Minibinder against an archaeal TrmB domain protein

The target is an archaeal transcription regulator TrmB N-terminal domain-containing protein, and the sequence used here may be a single domain of it. The site is mostly helical: a long strip of hydrophobic side chains bordered by charged ones, and an adjoining patch formed by residues near the N-terminus.

Target sequence: MLCTIYNLNPVDLEIFYQLAGGRTAGLDELASAVKRDRSTVHRSLQKLVGGGLGYKEVKSLKEGGYYHVYGATELSTIRKQAEQRVKDLTTSLEKMLHNFESDVRKHCCT

Starting binder, 64 residues: MSEKLRKALERFEKLVDRFVKFMEAMPSPSSKVISKPMALLKEMQKFLDNELYIIEILEKKEKQ

Here is the predicted structure of the unmutated complex.
Amino acid sequence: MLCTIYNLNPVDLEIFYQLAGGRTAGLDELASAVKRDRSTVHRSLQKLVGGGLGYKEVKSLKEGGYYHVYGATELSTIRKQAEQRVKDLTTSLEKMLHNFESDVRKHCCT
Amino acid sequence: MSEKLRKALERFEKLVDRFVKFMEAMPSPSSKVISKPMALLKEMQKFLDNELYIIEILEKKEKQ
Repeated sequence: MLCTIYNLNPVDLEIFYQLAGGRTAGLDELASAVKRDRSTVHRSLQKLVGGGLGYKEVKSLKEGGYYHVYGATELSTIRKQAEQRVKDLTTSLEKMLHNFESDVRKHCCT
Repeated sequence: MSEKLRKALERFEKLVDRFVKFMEAMPSPSSKVISKPMALLKEMQKFLDNELYIIEILEKKEKQ
């Protein structure tokens, strides 16, 4: 599960690059920029937001209603997320090694 | 990259080395016993490669 958070394809990377550097944009604007349909771009944005690489904001329209804009998460935040994820993976590997050593002692095939 | 991230990666890599050495030292390893742990390890390494790539992109943008 942890190993698939950043499963980014070329379209995802293009969208991420559009947002990097502090720019925010709406779904239709991003779809036009990368020349892809709305549903494809929306799926990519959900990956970016769900993985912590992007964020979504709600904006109000003067006439009523709302729309969303997206941006790239700041580098300092992404570094902290990466540090935590590496620590989590290290903990998982420690548990896996411990369980594996225990299983070998119980069921050695020598 | 940050000092905290670098230290975390070094610790992870040391554990990967220990895990691989332990499996290589097994007298008669069953392929079923080692296949699942090896697959999980490969997925962990792939995830880290992707994470580091994203940080590289952002570090390039920060320098602009």

Binder helix 1 lies along the target from A82 to V104. Helix 2 runs back along the same stretch, from target F100 to L75, and also reaches target Y6, F16 and Y17. All structures and binding outcomes here are computed, and none is measured. Each design mutates the template, meaning the best binder so far.

1. P37N replaces a proline in helix 2 that rests against target M96. The mutation seems to help predicted binding, and the design becomes the template. Binder N37 only grazes target M96 and F100, while binder F47 gains target Y6 and binder M44 loses target S92. The asparagine's own contacts do not explain the gain; removing a proline may let the helix form more regularly.

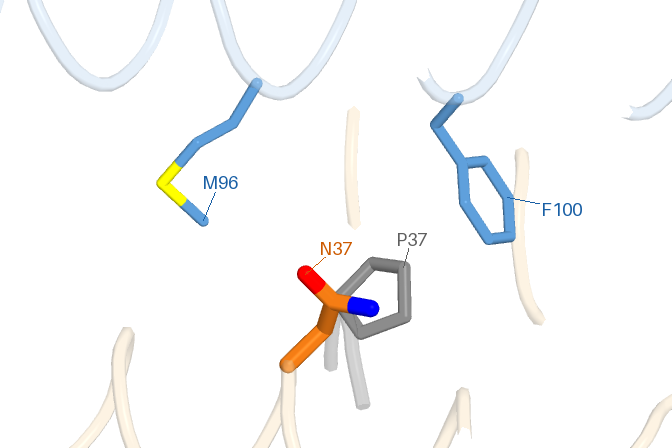
P37N beside target M96 and F100, with the old side chain in gray, the new one in orange and target residues in blue. Dashes in these pictures mark polar contacts in a single prediction; only those that persist from model to model count as bonds in the text.

2. A8V enlarges a helix 1 alanine that sits against target V86. The variant is predicted to bind less tightly than the template. The valine keeps target V86 and adds K87, but binder M26 loses target V104. A branched side chain may fit this close approach poorly, and valine also favors helices less than alanine does.

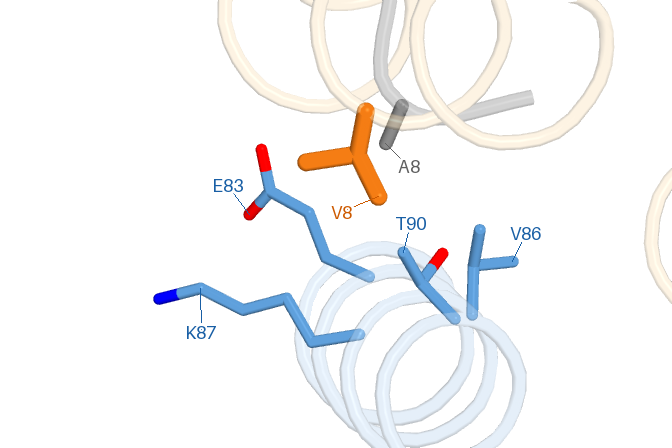
A8V with target E83, V86, K87 and T90.

3. L9Y changes a helix 1 leucine touching target V86, and M26L changes a loop methionine touching target F100 and V104. Of the template and this variant, the better predicted binder is the template, by far. The variant has no reliable modelled placement, so its contacts are unknown. Tyrosine may be too bulky or leucine too short, but the two effects cannot be separated.

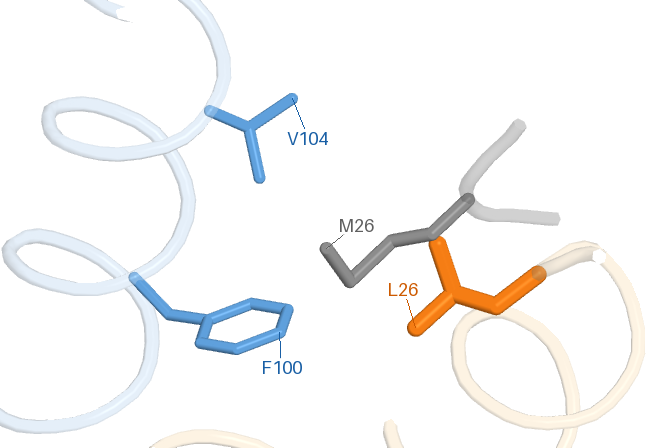
M26L laid onto the template's pose, with target F100 and V104.

4. F47M removes a helix 2 aromatic ring that lies against target Y6, R85 and L89. In predicted binding, this makes the binder far inferior to the template. No trustworthy bound arrangement emerges. Because the mutation stands alone, it suggests that the broad, rigid ring fills this junction in a way that flexible methionine cannot.

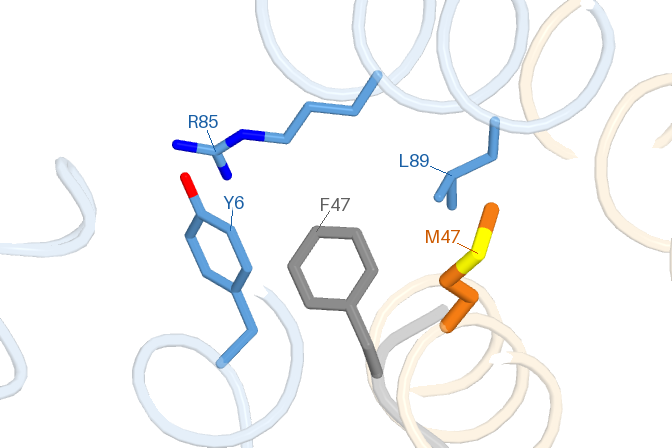
F47M laid onto the template's pose, with target Y6, R85 and L89.

5. K61L replaces a lysine near the end of helix 2 that touches target A20. The variant is expected to associate with the target more readily than the template, and takes its place. The leucine settles against target F16, Y17 and L75, a nonpolar patch that probably suits it better than a charged residue. Helix 1 contacts also shift: binder A8 trades packing against target V86 for a backbone hydrogen bond to target T90, and binder R18 reaches target L97.

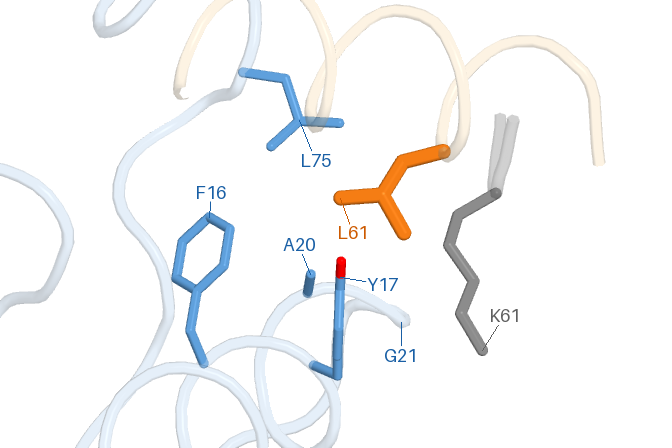
K61L with target F16, Y17, A20 and L75.

6. L41Y alters a helix 2 leucine that only brushes target L93 and M96. Against the template, predicted binding is weaker. The tyrosine makes only marginal contact with target M96, and binder F19 loses target L93. The larger ring may disturb neighboring packing while adding little of its own.

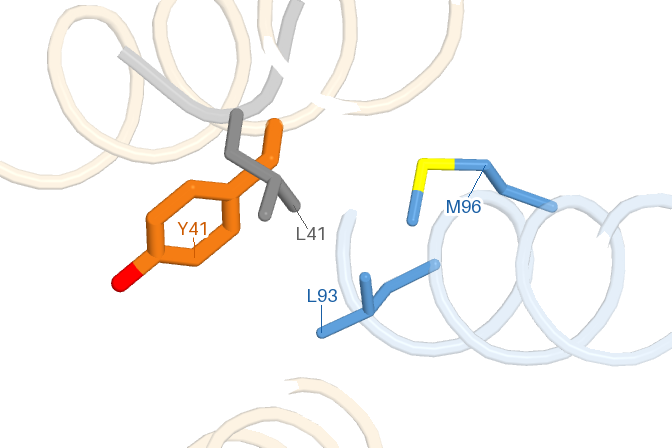
L41Y with target L93 and M96.

7. F12H, E51Y and L58W come together. Binder F12 touches target L89, T90 and L93, and binder L58 touches target L75, I78 and R79. Binder E51 lies against target A82 and V86, with a hydrogen bond to target Y6 and a salt bridge to target R85. The set seems to hurt predicted binding severely, and no dependable pose remains. Added polarity at 12, lost charge at 51 and crowding at 58 are all plausible causes.

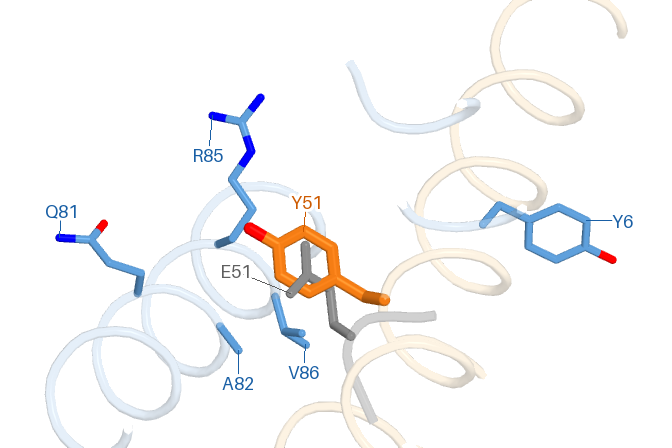
E51Y with target Y6, A82, R85 and V86.

8. F19L shrinks a helix 1 residue spanning target L93, M96, L97 and F100, while Y53R replaces a helix 2 tyrosine that skims target L13. This variant is predicted to bind far less tightly than the template. Its position on the target is uncertain. Losing a ring from the middle of the hydrophobic strip is a likely cause, though neither mutation is tested alone.

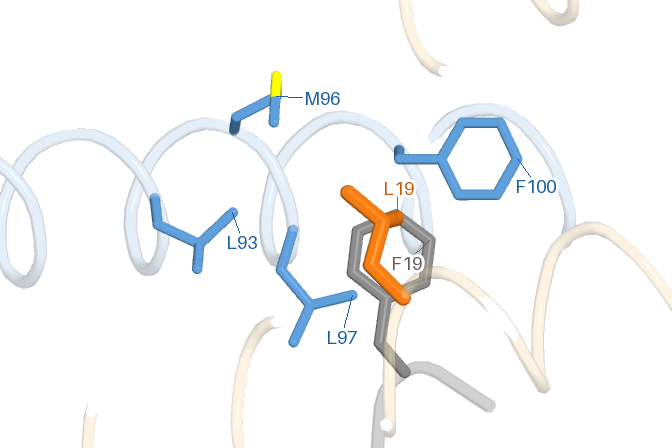
F19L with target L93, M96, L97 and F100.

9. R11K changes a helix 1 arginine that touches target T90 and pairs with target E94; E59F changes a helix 2 glutamate just within reach of target R79. Between variant and template, the prediction strongly favors the template. The lysine keeps both contacts, the phenylalanine finds no steady partner, and binder N50 gains target Y6. These contacts hardly explain so large a drop, although losing an acid near target R79 may contribute.

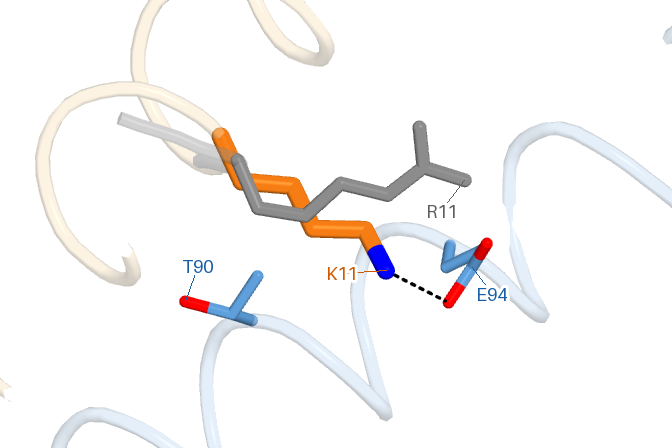
R11K with target T90 and E94.

10. A8Y, E43L and I57G alter the alanine whose backbone bonds to target T90, a helix 2 glutamate grazing target L2, and a helix 2 isoleucine against target Y17. Together they leave the binder inferior to the template in predicted binding. The tyrosine touches target K87 without the hydrogen bond, and binder positions 43 and 57 make no lasting contact. Bulk at 8 or a helix-loosening glycine at 57 could be responsible.

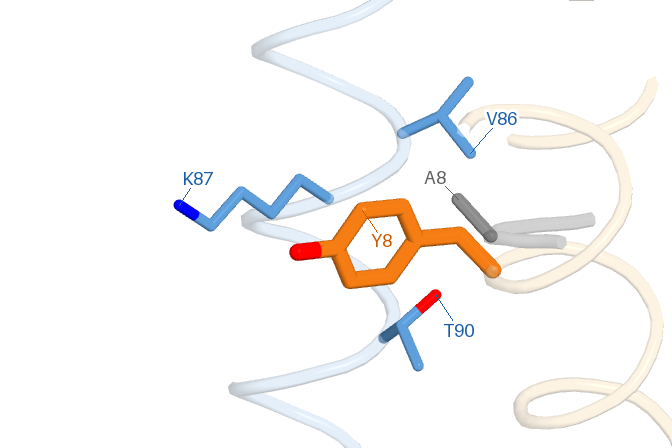
A8Y with target V86, K87 and T90.

11. L5R replaces a helix 1 leucine lying on target E83 and V86, and L61M replaces the leucine on target F16, Y17 and L75. The variant is expected to associate far less readily than the template. The methionine retains all three partners, whereas the arginine holds none, and nearby binder residues lose contacts with target E83 and T90. This suggests, without proving it, that L5R loosens the start of helix 1.

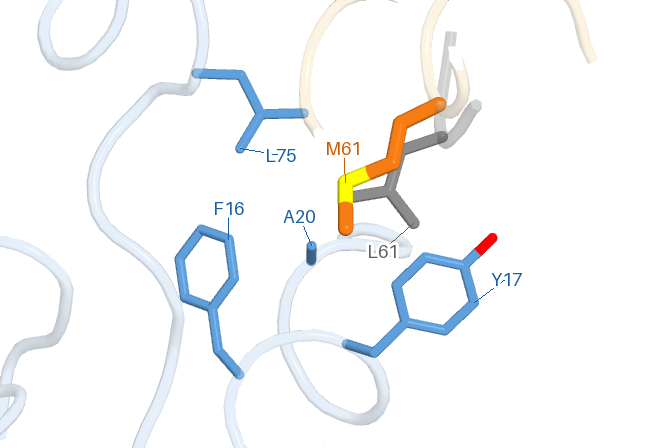
L61M with target F16, Y17, A20 and L75.

12. I55V trims one carbon from a helix 2 isoleucine seated on target A82. Compared with the template, computed binding is much weaker. The valine scarcely reaches target A82, and binder A8 and F12 both lose their contacts with target T90. Opposite so small a residue as alanine, the binder probably needs isoleucine's extra length to fill the space.

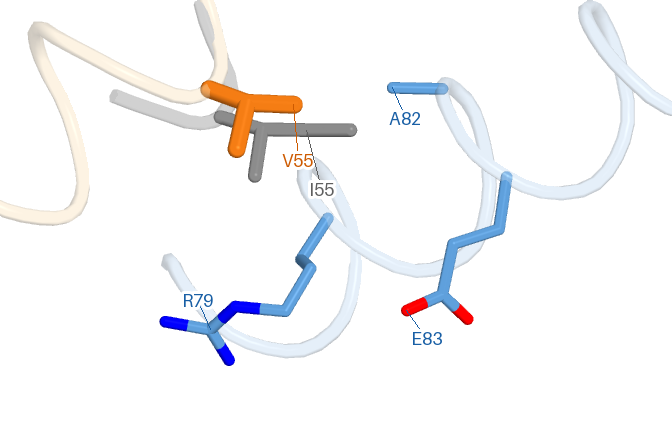
I55V with target R79, A82 and E83.

13. S2N changes a serine in the binder's N-terminal loop that hydrogen bonds to target E83. The mutation appears to hurt predicted binding. Asparagine keeps that bond, but binder A8 and F12 lose target T90, and binder E51 loses target V86. Other contacts form elsewhere, so the cause is unclear; a small shift of helix 1 is possible.

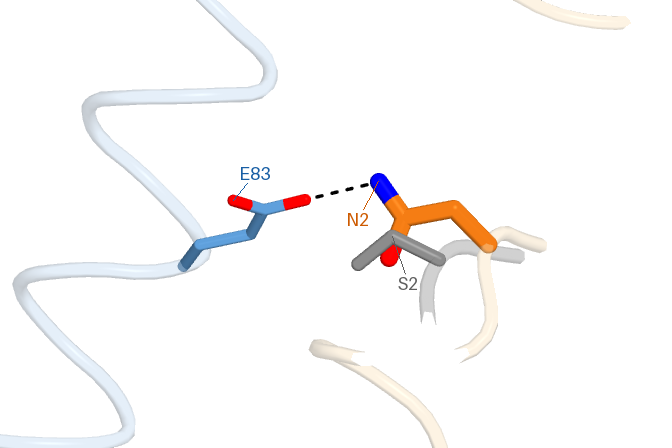
S2N with target E83.

14. E3P, Y53R and E59D alter a helix 1 glutamate with no stable target contact, the tyrosine skimming target L13, and the glutamate grazing target R79. The variant is predicted to bind more tightly than the template, and all three mutations carry forward. Binder R53 hydrogen bonds to the backbone of target L8, and binder D59 forms a salt bridge with target R79, although binder S2 loses its bond to target E83. The new polar contacts may share the credit with proline, which is often tolerated in a helix's first turn. The presence of Y53R here also points toward F19L as the problem in design 8.

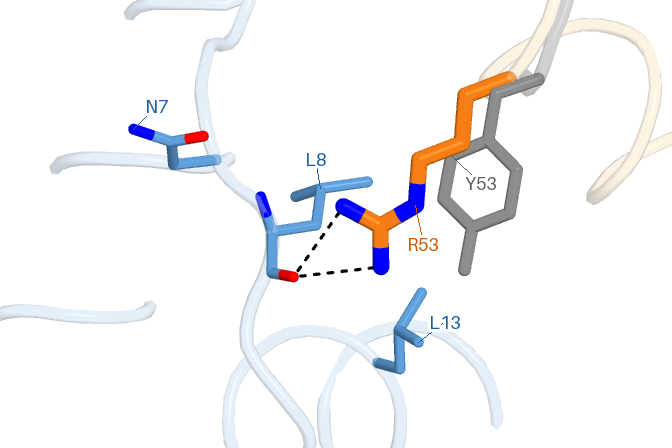
Y53R with target N7, L8 and L13.

15. F12K and F19Y change two helix 1 rings, the first on target L89, T90 and L93, the second on target L93, M96, L97 and F100. Of the two designs, the template is by far the better predicted binder. The tyrosine keeps its partners, but the lysine only brushes target T90 and L93, and binder A8 loses its hydrogen bond. A charge on the hydrophobic strip is the likelier problem, though burying tyrosine's hydroxyl could also be costly.

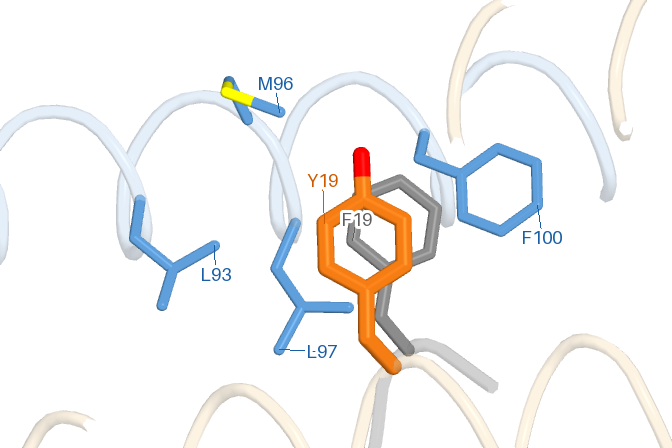
F19Y with target L93, M96, L97 and F100.

16. P29M replaces a loop proline with no steady hold on the target, and L58V shortens the leucine on target L75, I78 and R79. The pair is predicted to make the binder superior to the template, and both are kept. The methionine reaches target F100 and V104, while binder M26 gives up target F100. The valine retains leucine's partners. New hydrophobic packing from the loop plausibly explains the gain, but neither mutation is isolated.

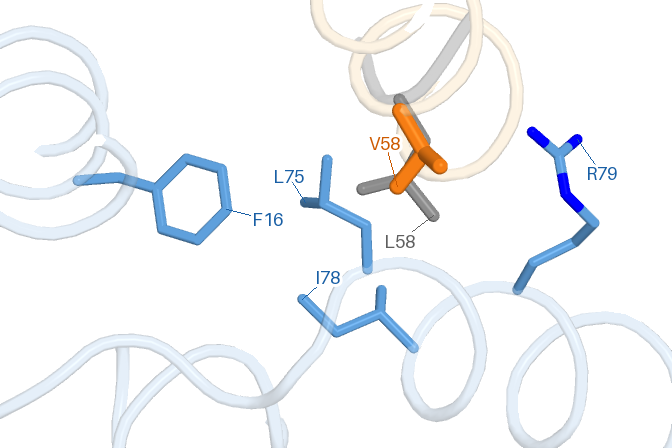
L58V with target F16, L75, I78 and R79.

17. F19L, L48P and L61F come together. Binder F19 touches target L93, L97 and F100; binder L48 touches target V86 and L89; and binder L61 touches target F16, Y17 and L75. The variant is expected to associate far less readily than the template. It cannot be placed on the target with confidence. Proline probably disrupts the middle of helix 2, and F19L again accompanies a large loss, while the effect of L61F is unknown.

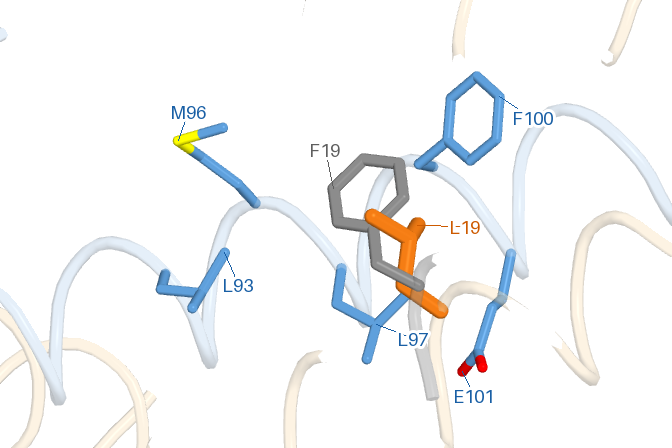
F19L laid onto the template's pose, with target L93, M96, L97 and F100.

The best binder overall is design 16, carrying E3P, P29M, P37N, Y53R, L58V, E59D and K61L. It is predicted to bind far better than the starting design, and its interface is modelled with confidence.

Final sequence: MSPKLRKALERFEKLVDRFVKFMEAMPSMSSKVISKNMALLKEMQKFLDNELRIIEIVDKLEKQ

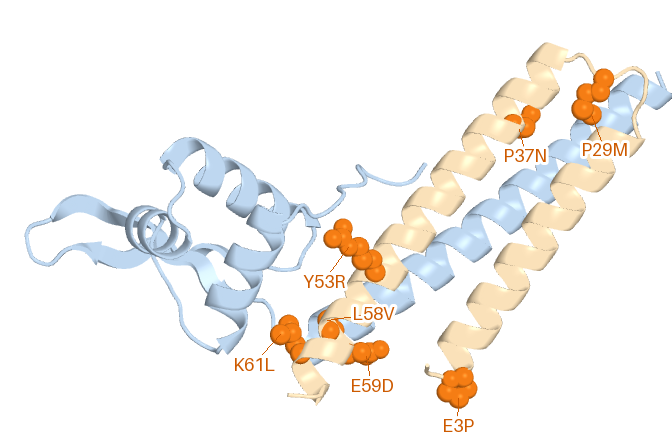
The whole final complex, with the target in pale blue, the binder in pale orange and side chains that differ from the start as orange spheres.

The predictions favor continuous hydrophobic cover of the target from A82 to V104. Binder F12, F19, F22 and F47 supply rings, supported by L5, L15, M44, L48 and I55, while binder M26 and M29 cover the loop end. Single mutations give the clearest support for phenylalanine at 47, isoleucine at 55 and a small residue at 8. They also favor asparagine over proline at 37, and leucine over lysine at 61, facing target F16, Y17 and L75. Nearby, a modest aliphatic side chain suffices at binder position 58.

Around this core, the favored design matches polar groups. Binder R11 pairs with target E94, binder R18 with target E101, binder E51 with target R85, and binder D59 and E62 with target R79. Binder R53 bonds to the backbone of target L8.

The predictions disfavor F47M and I55V strongly, and A8V, L41Y and S2N as well. With less certainty, since these mutations come in combinations, they argue against charges at binder positions 5 and 12, losing the ring at 19 or the acids at 51 and 59, and placing proline or glycine within helix 2.